# Editing a nanobody against the cobalamin biosynthesis protein CbiX

Target, CbiX from Nitrospirales: MKALVMIAHGSRREEANAEFIALVGQVKTAVGSKCDFVEHCFLEIASPSLAEAIEHMIENGATYISIFPYFLNSGNHVLRDLPEIADRLTRQYPDCTITLLPYFGTFKGIAELISRHIPGNT

Starting nanobody (VHH): QVQLVESGGGSVQAGGSLRLSCAASGTVSSIKTMGWFRQAPGKEREGVAALITSSGTTYYADSVKGRFTVSLDNAKNTVYLQMNSLKPEDTALYYCAAVRFIIPGQIGPEYFSYWGQGTQVTVSA

Structure prediction before any mutation:
Amino acid sequence: MKALVMIAHGSRREEANAEFIALVGQVKTAVGSKCDFVEHCFLEIASPSLAEAIEHMIENGATYISIFPYFLNSGNHVLRDLPEIADRLTRQYPDCTITLLPYFGTFKGIAELISRHIPGNT
Amino acid sequence: QVQLVESGGGSVQAGGSLRLSCAASGTVSSIKTMGWFRQAPGKEREGVAALITSSGTTYYADSVKGRFTVSLDNAKNTVYLQMNSLKPEDTALYYCAAVRFIIPGQIGPEYFSYWGQGTQVTVSA
């Protein structure tokens, strides 16, 4: 089975975490049958952690897991923490295929999306 | 636990071709993405090409697209970089790299865990 886990940094502000969780719910609807599971997780502060989410998905039968980093910029979390965690999990679960997707800030179309929201002459 | 050894570097005149090889040994069945990187003197290491081992899907830097081809021989656990129409600006130390997870569309060096020692490619005008 195929799973998507979306990961954000995690915040002490519960409202920020709730906004991310709501987005994950919208993504779950949008991806439809492409994924059997769509879950959220956090790198720090809030639960579940990336490892906890992946372990839960594997227990429920996931054999392909895509990790989507919900980050706008390539800080240490994107460049070092996530690759390091992914490498550790592939060693723990050798029968599971893990994909580390490009982080959100690299998506083509972000500039166009921003441009479309700038007020102009109709 | 993965060792990577590059070979096939050398000197060639502009317009020429070279084929680099990267032999992987150790726990090679766990490798999911392999890539080629290069570093010219005074510059940062940059991604050249990458390959997802399970699907054969390939990715290229814009500067080499159409001229370079990455391929995999699963039986030999060897990845190749065929470099055609070489230019002086392709002169660099070329590195093979590998990692245990799939990295679609990304050729950033920070994602890779295992590295070879490099092989020099020199393209004279």

The site on CbiX combines helical residues (Leu79, Pro83, Ala86, Asp87, Thr90 and Arg91), a strand from Thr97 to Leu100, and the loop residues Leu101 and Pro102. The nanobody meets it with CDR3, where Ile102 lies against the target's Thr97 and Thr99 and forms backbone hydrogen bonds with its Ile98 and Leu100.

All structures and binding effects here come from computation, not experiment. Each design is made from, and compared with, the best one so far, called the working design. Every edit is in the nanobody's CDR3, and numbering is sequential along each chain, with no antibody scheme.

## Design 1: F101Y

What happens when Phe101 gains a hydroxyl group?

Result: F101Y is predicted to be severely damaging. Phe101 sits between helix and strand, against the target's Pro83, Ala86, Asp87, Ile98 and Leu100. With tyrosine, no reliable binding pose emerges. This largely nonpolar pocket may offer the hydroxyl neither room nor a partner.

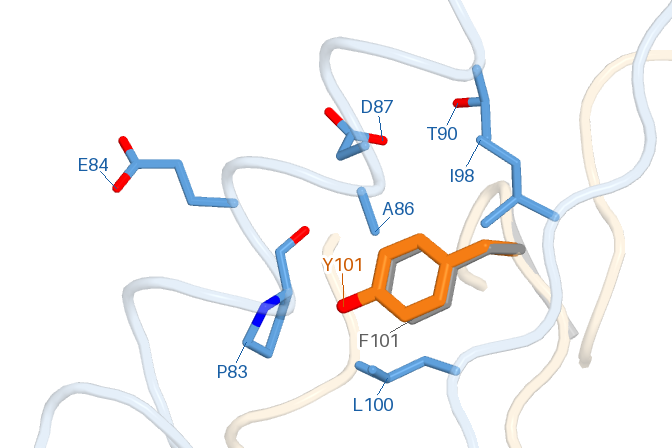
F101Y laid onto the earlier pose near target Pro83, Ala86, Asp87, Ile98 and Leu100, with the old side chain gray, the new one orange and target residues blue. Only one of the repeated predictions is pictured each time, with dashes for its possible hydrogen bonds; some don't hold up in repeat predictions, and the text doesn't count them.

## Design 2: Q106L

Can leucine stand in for Gln106?

Result: Q106L is expected to reduce affinity sharply. Gln106 hydrogen-bonds to the backbone of the target's Leu100 and rests against its Pro102. A leucine side chain cannot make that bond, which may be why the complex cannot be modelled with confidence.

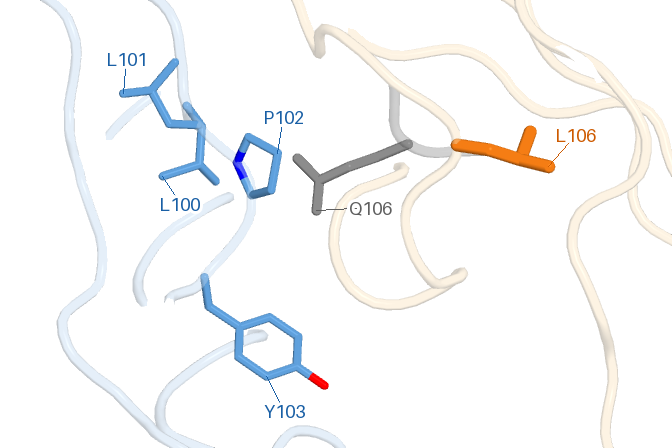
Q106L beside target Leu100, Leu101 and Pro102.

## Design 3: R100S

How does the design respond to serine in place of Arg100?

Result: The edit is predicted to be damaging. Arg100 lies near the target's Arg91, so serine removes a possible repulsion, yet the pose becomes uncertain. The starting contacts do not explain the loss.

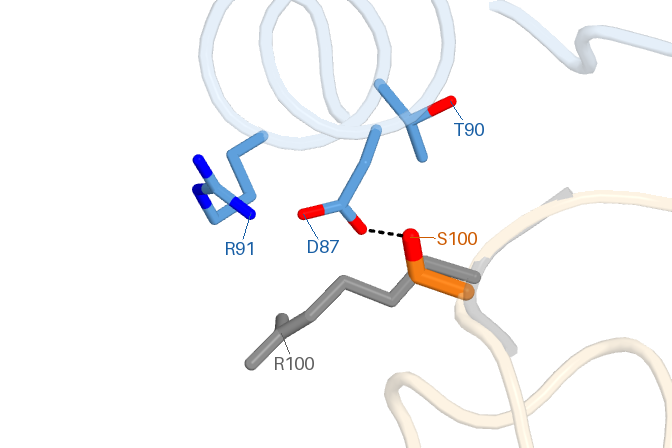
R100S near target Asp87, Thr90 and Arg91.

## Design 4: E110Q

What if Glu110 becomes its neutral amide?

Result: E110Q is expected to enhance affinity, and it enters the working design. Both side chains lie against the target's Leu79, a nonpolar neighbour that probably suits an uncharged residue better. Elsewhere, the nanobody's Arg100 gains contact with target Thr90, while its Phe101 loses contact with target Pro83.

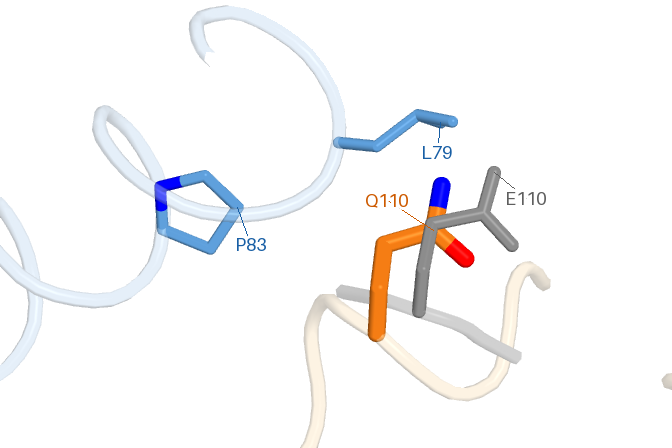
E110Q with target Leu79 and Pro83.

## Design 5: Q106M

How does methionine, long and flexible like glutamine, fare at position 106?

Result: A reduction in affinity is expected. Met106 keeps no lasting contact with the target, giving up both the hydrogen bond to Leu100 and the packing against Pro102. The nanobody's Phe101 regains target Pro83, and its Arg100 loses target Thr90. Similar length apparently cannot replace the amide.

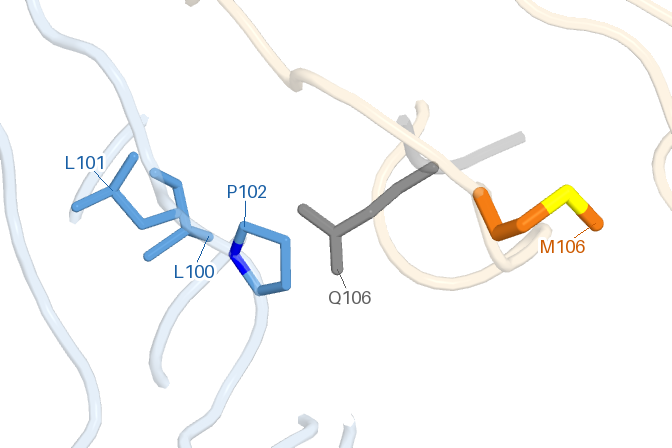
Q106M beside target Leu100, Leu101 and Pro102.

## Design 6: F101L

What follows from exchanging the ring of Phe101 for leucine?

Result: F101L is predicted to be advantageous and joins E110Q in the working design. Leucine keeps phenylalanine's contacts with the target's Ala86, Asp87, Thr90 and Ile98, but not with its Leu100. The contact changes alone do not explain the gain, though a smaller hydrophobic group may fit with less strain.

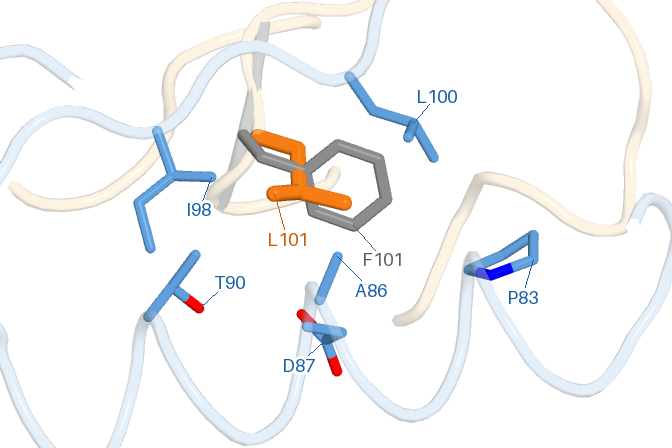
F101L among target Ala86, Asp87, Thr90, Ile98 and Leu100.

## Design 7: Q106M

Does Met106 behave differently now that the nanobody carries Leu101?

Result: The edit is again predicted to be damaging. As before, methionine loses the bond to the target's Leu100 backbone and the contact with its Pro102. The preference for glutamine holds with either residue at position 101.

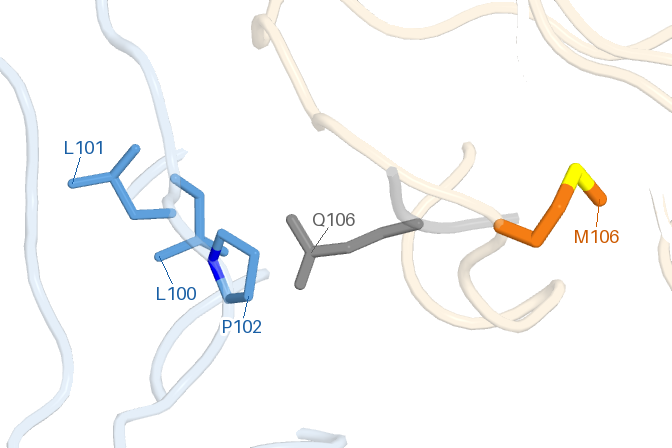
Q106M in the F101L background, near target Leu100 and Pro102.

## Design 8: L101M

How does an unbranched methionine compare with the nanobody's Leu101?

Result: L101M is predicted to be tolerated, with no clear gain, so leucine stays. Methionine still touches the target's Ala86, Asp87 and Ile98, and trades Thr90 for Pro83 and Leu100. The pocket seems to accept more than one arrangement of a medium-sized hydrophobic chain.

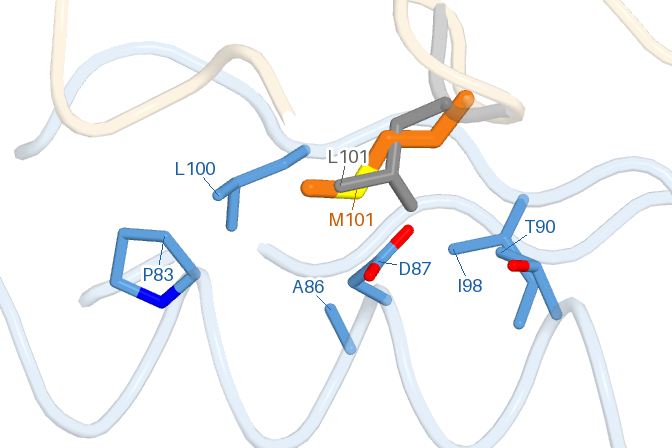
L101M among target Pro83, Ala86, Asp87, Thr90, Ile98 and Leu100.

## Design 9: Q106F

What does an aromatic ring do in place of Gln106?

Result: Affinity is expected to fall steeply with Q106F. No dependable pose is found to replace the one in which glutamine engages the target's Leu100 and Pro102. Phenylalanine lacks the hydrogen-bonding amide, and its bulk may be a further burden.

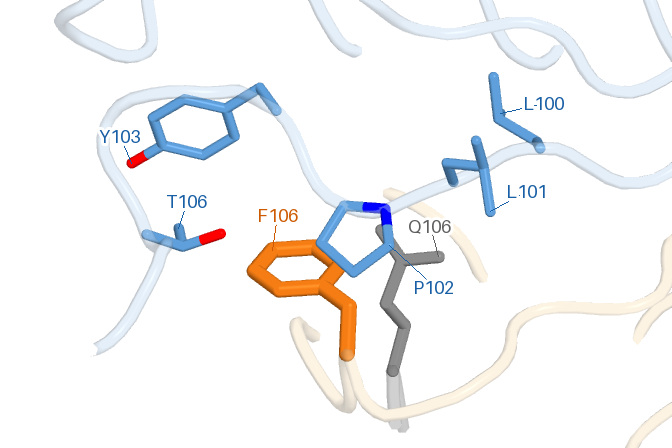
Q106F near target Leu100, Pro102, Tyr103 and Thr106.

## Design 10: L101A

What happens if the nanobody's Leu101 is trimmed to alanine?

Result: The edit is predicted to be highly damaging, and the nanobody no longer docks convincingly. A methyl group probably cannot span the space that leucine fills among the target's Ala86, Asp87, Thr90 and Ile98.

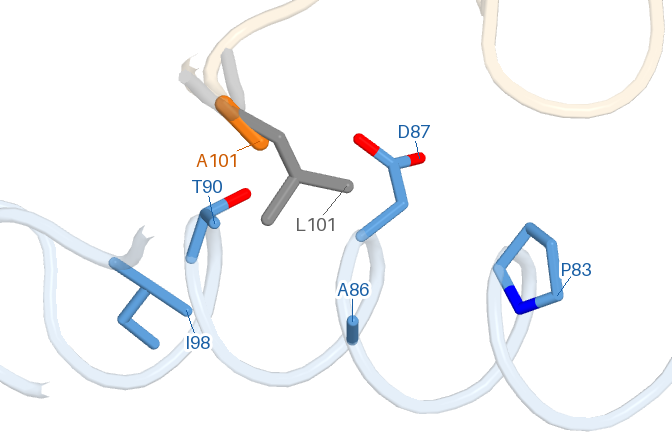
L101A laid onto the earlier pose, among target Ala86, Asp87, Thr90 and Ile98.

## Design 11: R100N

Can asparagine take over from Arg100?

Result: R100N is expected to reduce affinity greatly. In the working design, Arg100 lies against the target's Thr90 and Arg91 despite sharing the latter's charge. Asparagine, like serine, leaves the pose in doubt. Both are short and neutral, suggesting that arginine's reach, its charge or both outweigh the repulsion.

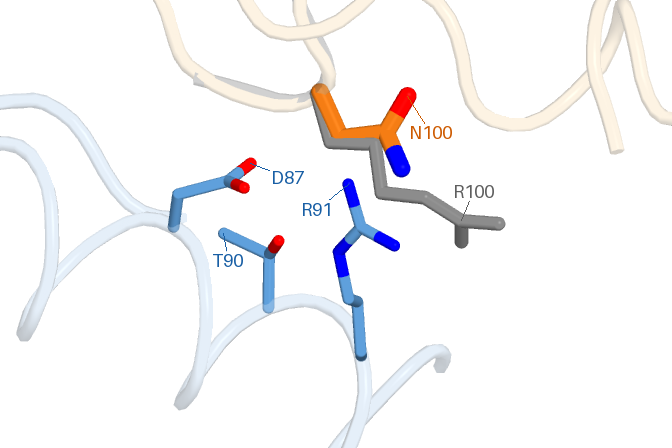
R100N laid onto the earlier pose, near target Asp87, Thr90 and Arg91.

## Design 12: L101I

Is the nanobody's Leu101 interchangeable with its isomer, isoleucine?

Result: L101I is predicted to be damaging. Isoleucine keeps the target's Ala86 and Ile98 and picks up its Leu100, but loses Asp87 and Thr90 on the helix. With size unchanged, shape is the likely cause: branching next to the backbone may keep the side chain from settling against the helix.

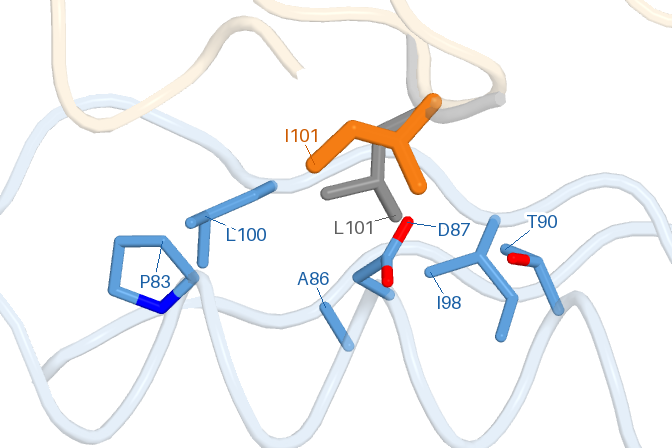
L101I among target Ala86, Asp87, Thr90, Ile98 and Leu100.

## Design 13: Y111L

What is the effect of replacing Tyr111 with leucine?

Result: Little change in affinity is expected, and the working design keeps tyrosine. Tyr111 touches the target's Pro83 and Leu100, whereas leucine touches only Pro83. The ring and its extra reach therefore seem to add little.

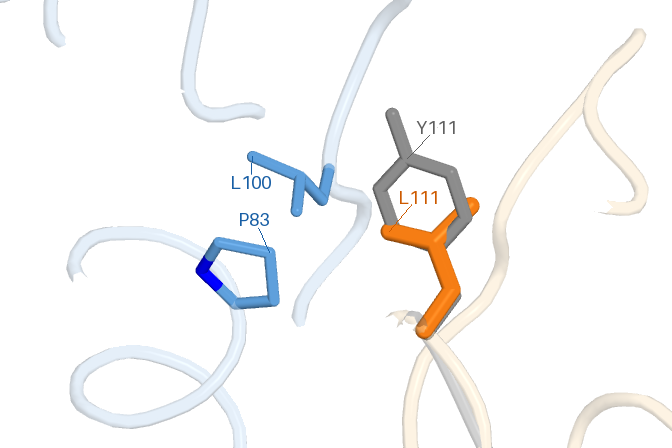
Y111L with target Pro83 and Leu100.

## Design 14: V99A

What comes of shortening Val99 to alanine?

Result: V99A is predicted to be advantageous and is carried forward with E110Q and F101L. Valine only grazes the target's Asp87, and alanine has no persistent target contact. However, the nanobody's neighbouring Arg100 now forms a salt bridge with Asp87. The benefit is probably indirect, with the smaller residue leaving room for that charge pair.

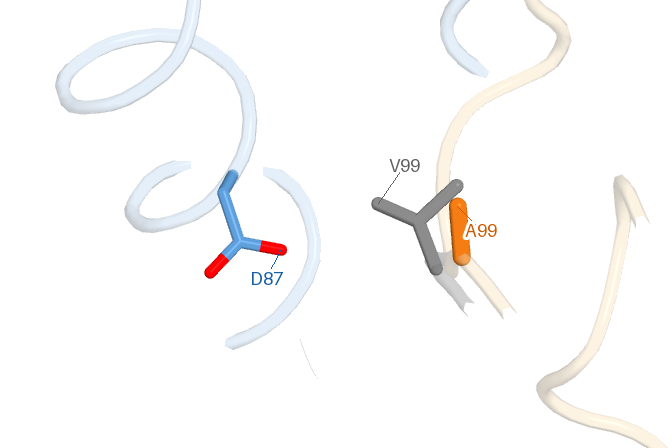
V99A near target Asp87.

## Design 15: P104E

How does glutamate fare in place of Pro104?

Result: The edit is expected to reduce affinity. Proline rests against the target's Thr99. Glutamate keeps that contact, adds one with target Leu101 and forms a backbone hydrogen bond with target Leu100, so the contacts do not account for the decline. Losing proline's rigidity, or placing a charge beside a leucine, may cost more than they provide.

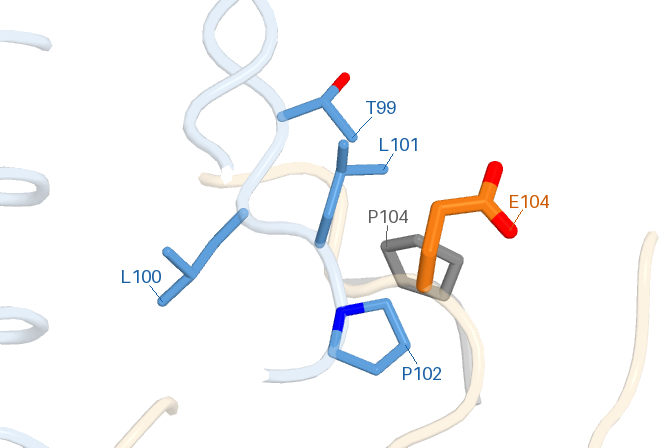
P104E beside target Thr99, Leu100 and Leu101.

## Design 16: Q106D

What about a shorter, acidic residue at Gln106?

Result: Q106D is predicted to be damaging. Aspartate makes no sustained target contact, and the nanobody's Pro104 shifts from the target's Thr99 to its Leu100 and Pro102. Polarity alone seems insufficient, since aspartate has neither glutamine's reach nor its ability to donate a hydrogen bond.

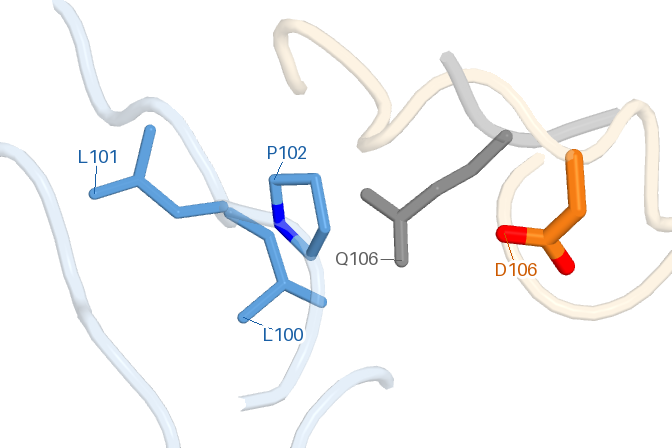
Q106D beside target Leu100, Leu101 and Pro102.

## Design 17: I103P

What happens when proline replaces Ile103?

Result: A large drop in affinity is expected. Ile103 only brushes the target's Leu100, yet the proline variant has no trustworthy pose. Proline restricts the backbone and removes an amide hydrogen, so it may disturb the adjacent Ile102, which pairs with the target strand.

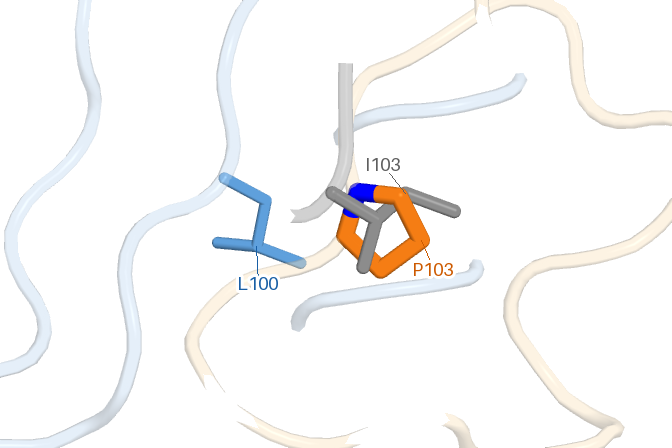
I103P laid onto the earlier pose, near target Leu100.

## Design 18: S113K

How does lysine compare with Ser113?

Result: S113K is predicted to be tolerated but brings no clear benefit, so serine stays. Serine hydrogen-bonds to the target's Asp87, while lysine lies against it without forming a salt bridge. The nanobody's Gln110 also regains contact with target Leu79. These changes may roughly cancel.

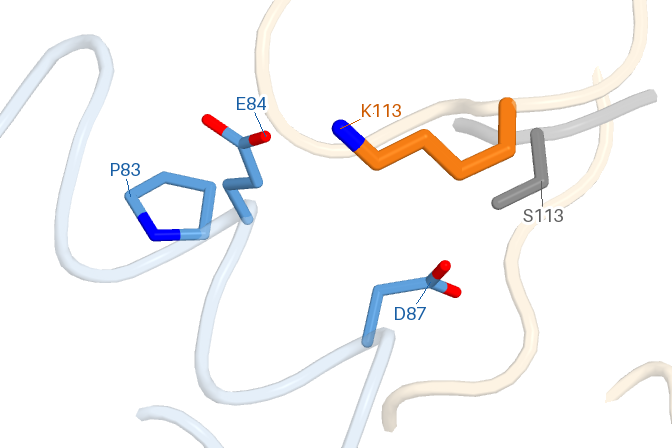
S113K near target Pro83, Glu84 and Asp87.

## The final design

The best design overall carries V99A, F101L and E110Q: QVQLVESGGGSVQAGGSLRLSCAASGTVSSIKTMGWFRQAPGKEREGVAALITSSGTTYYADSVKGRFTVSLDNAKNTVYLQMNSLKPEDTALYYCAAARLIIPGQIGPQYFSYWGQGTQVTVSA

It is predicted to bind far better than the starting nanobody, and its interface is modelled with confidence. Its Arg100 forms a salt bridge with the target's Asp87 and a hydrogen bond with Thr90, and its Gln110 now rests against the target's Pro83.

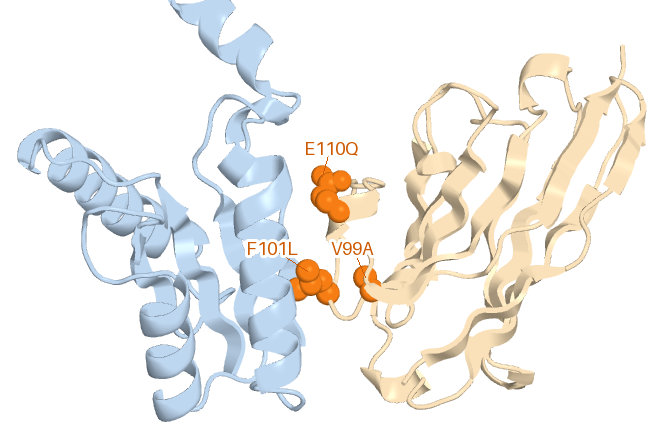
The whole final complex, with the target pale blue, the nanobody pale orange and the side chains changed by V99A, F101L and E110Q as orange spheres.

## What this target wants from a binder

The predictions favor a medium-sized hydrophobic side chain at nanobody position 101, between the target's helix and strand. Leucine and methionine do best, phenylalanine and isoleucine less well, and tyrosine and alanine very poorly.

They favor glutamine at 106, where it bonds to the target's Leu100 backbone and every hydrophobic or acidic replacement tried does worse. They also favor arginine at 100, reaching the target's Asp87 and Thr90 despite the nearby Arg91, with a small alanine beside it at 99. At 110, neutral glutamine is preferred to glutamate.

Along the target strand, the modelled interface rests on the backbone pairing of the nanobody's Ile102, which is itself never edited here. Proline at 103 and glutamate at 104 are best avoided. There is more freedom at 111, which accepts tyrosine or leucine, and at 113, which accepts serine or lysine.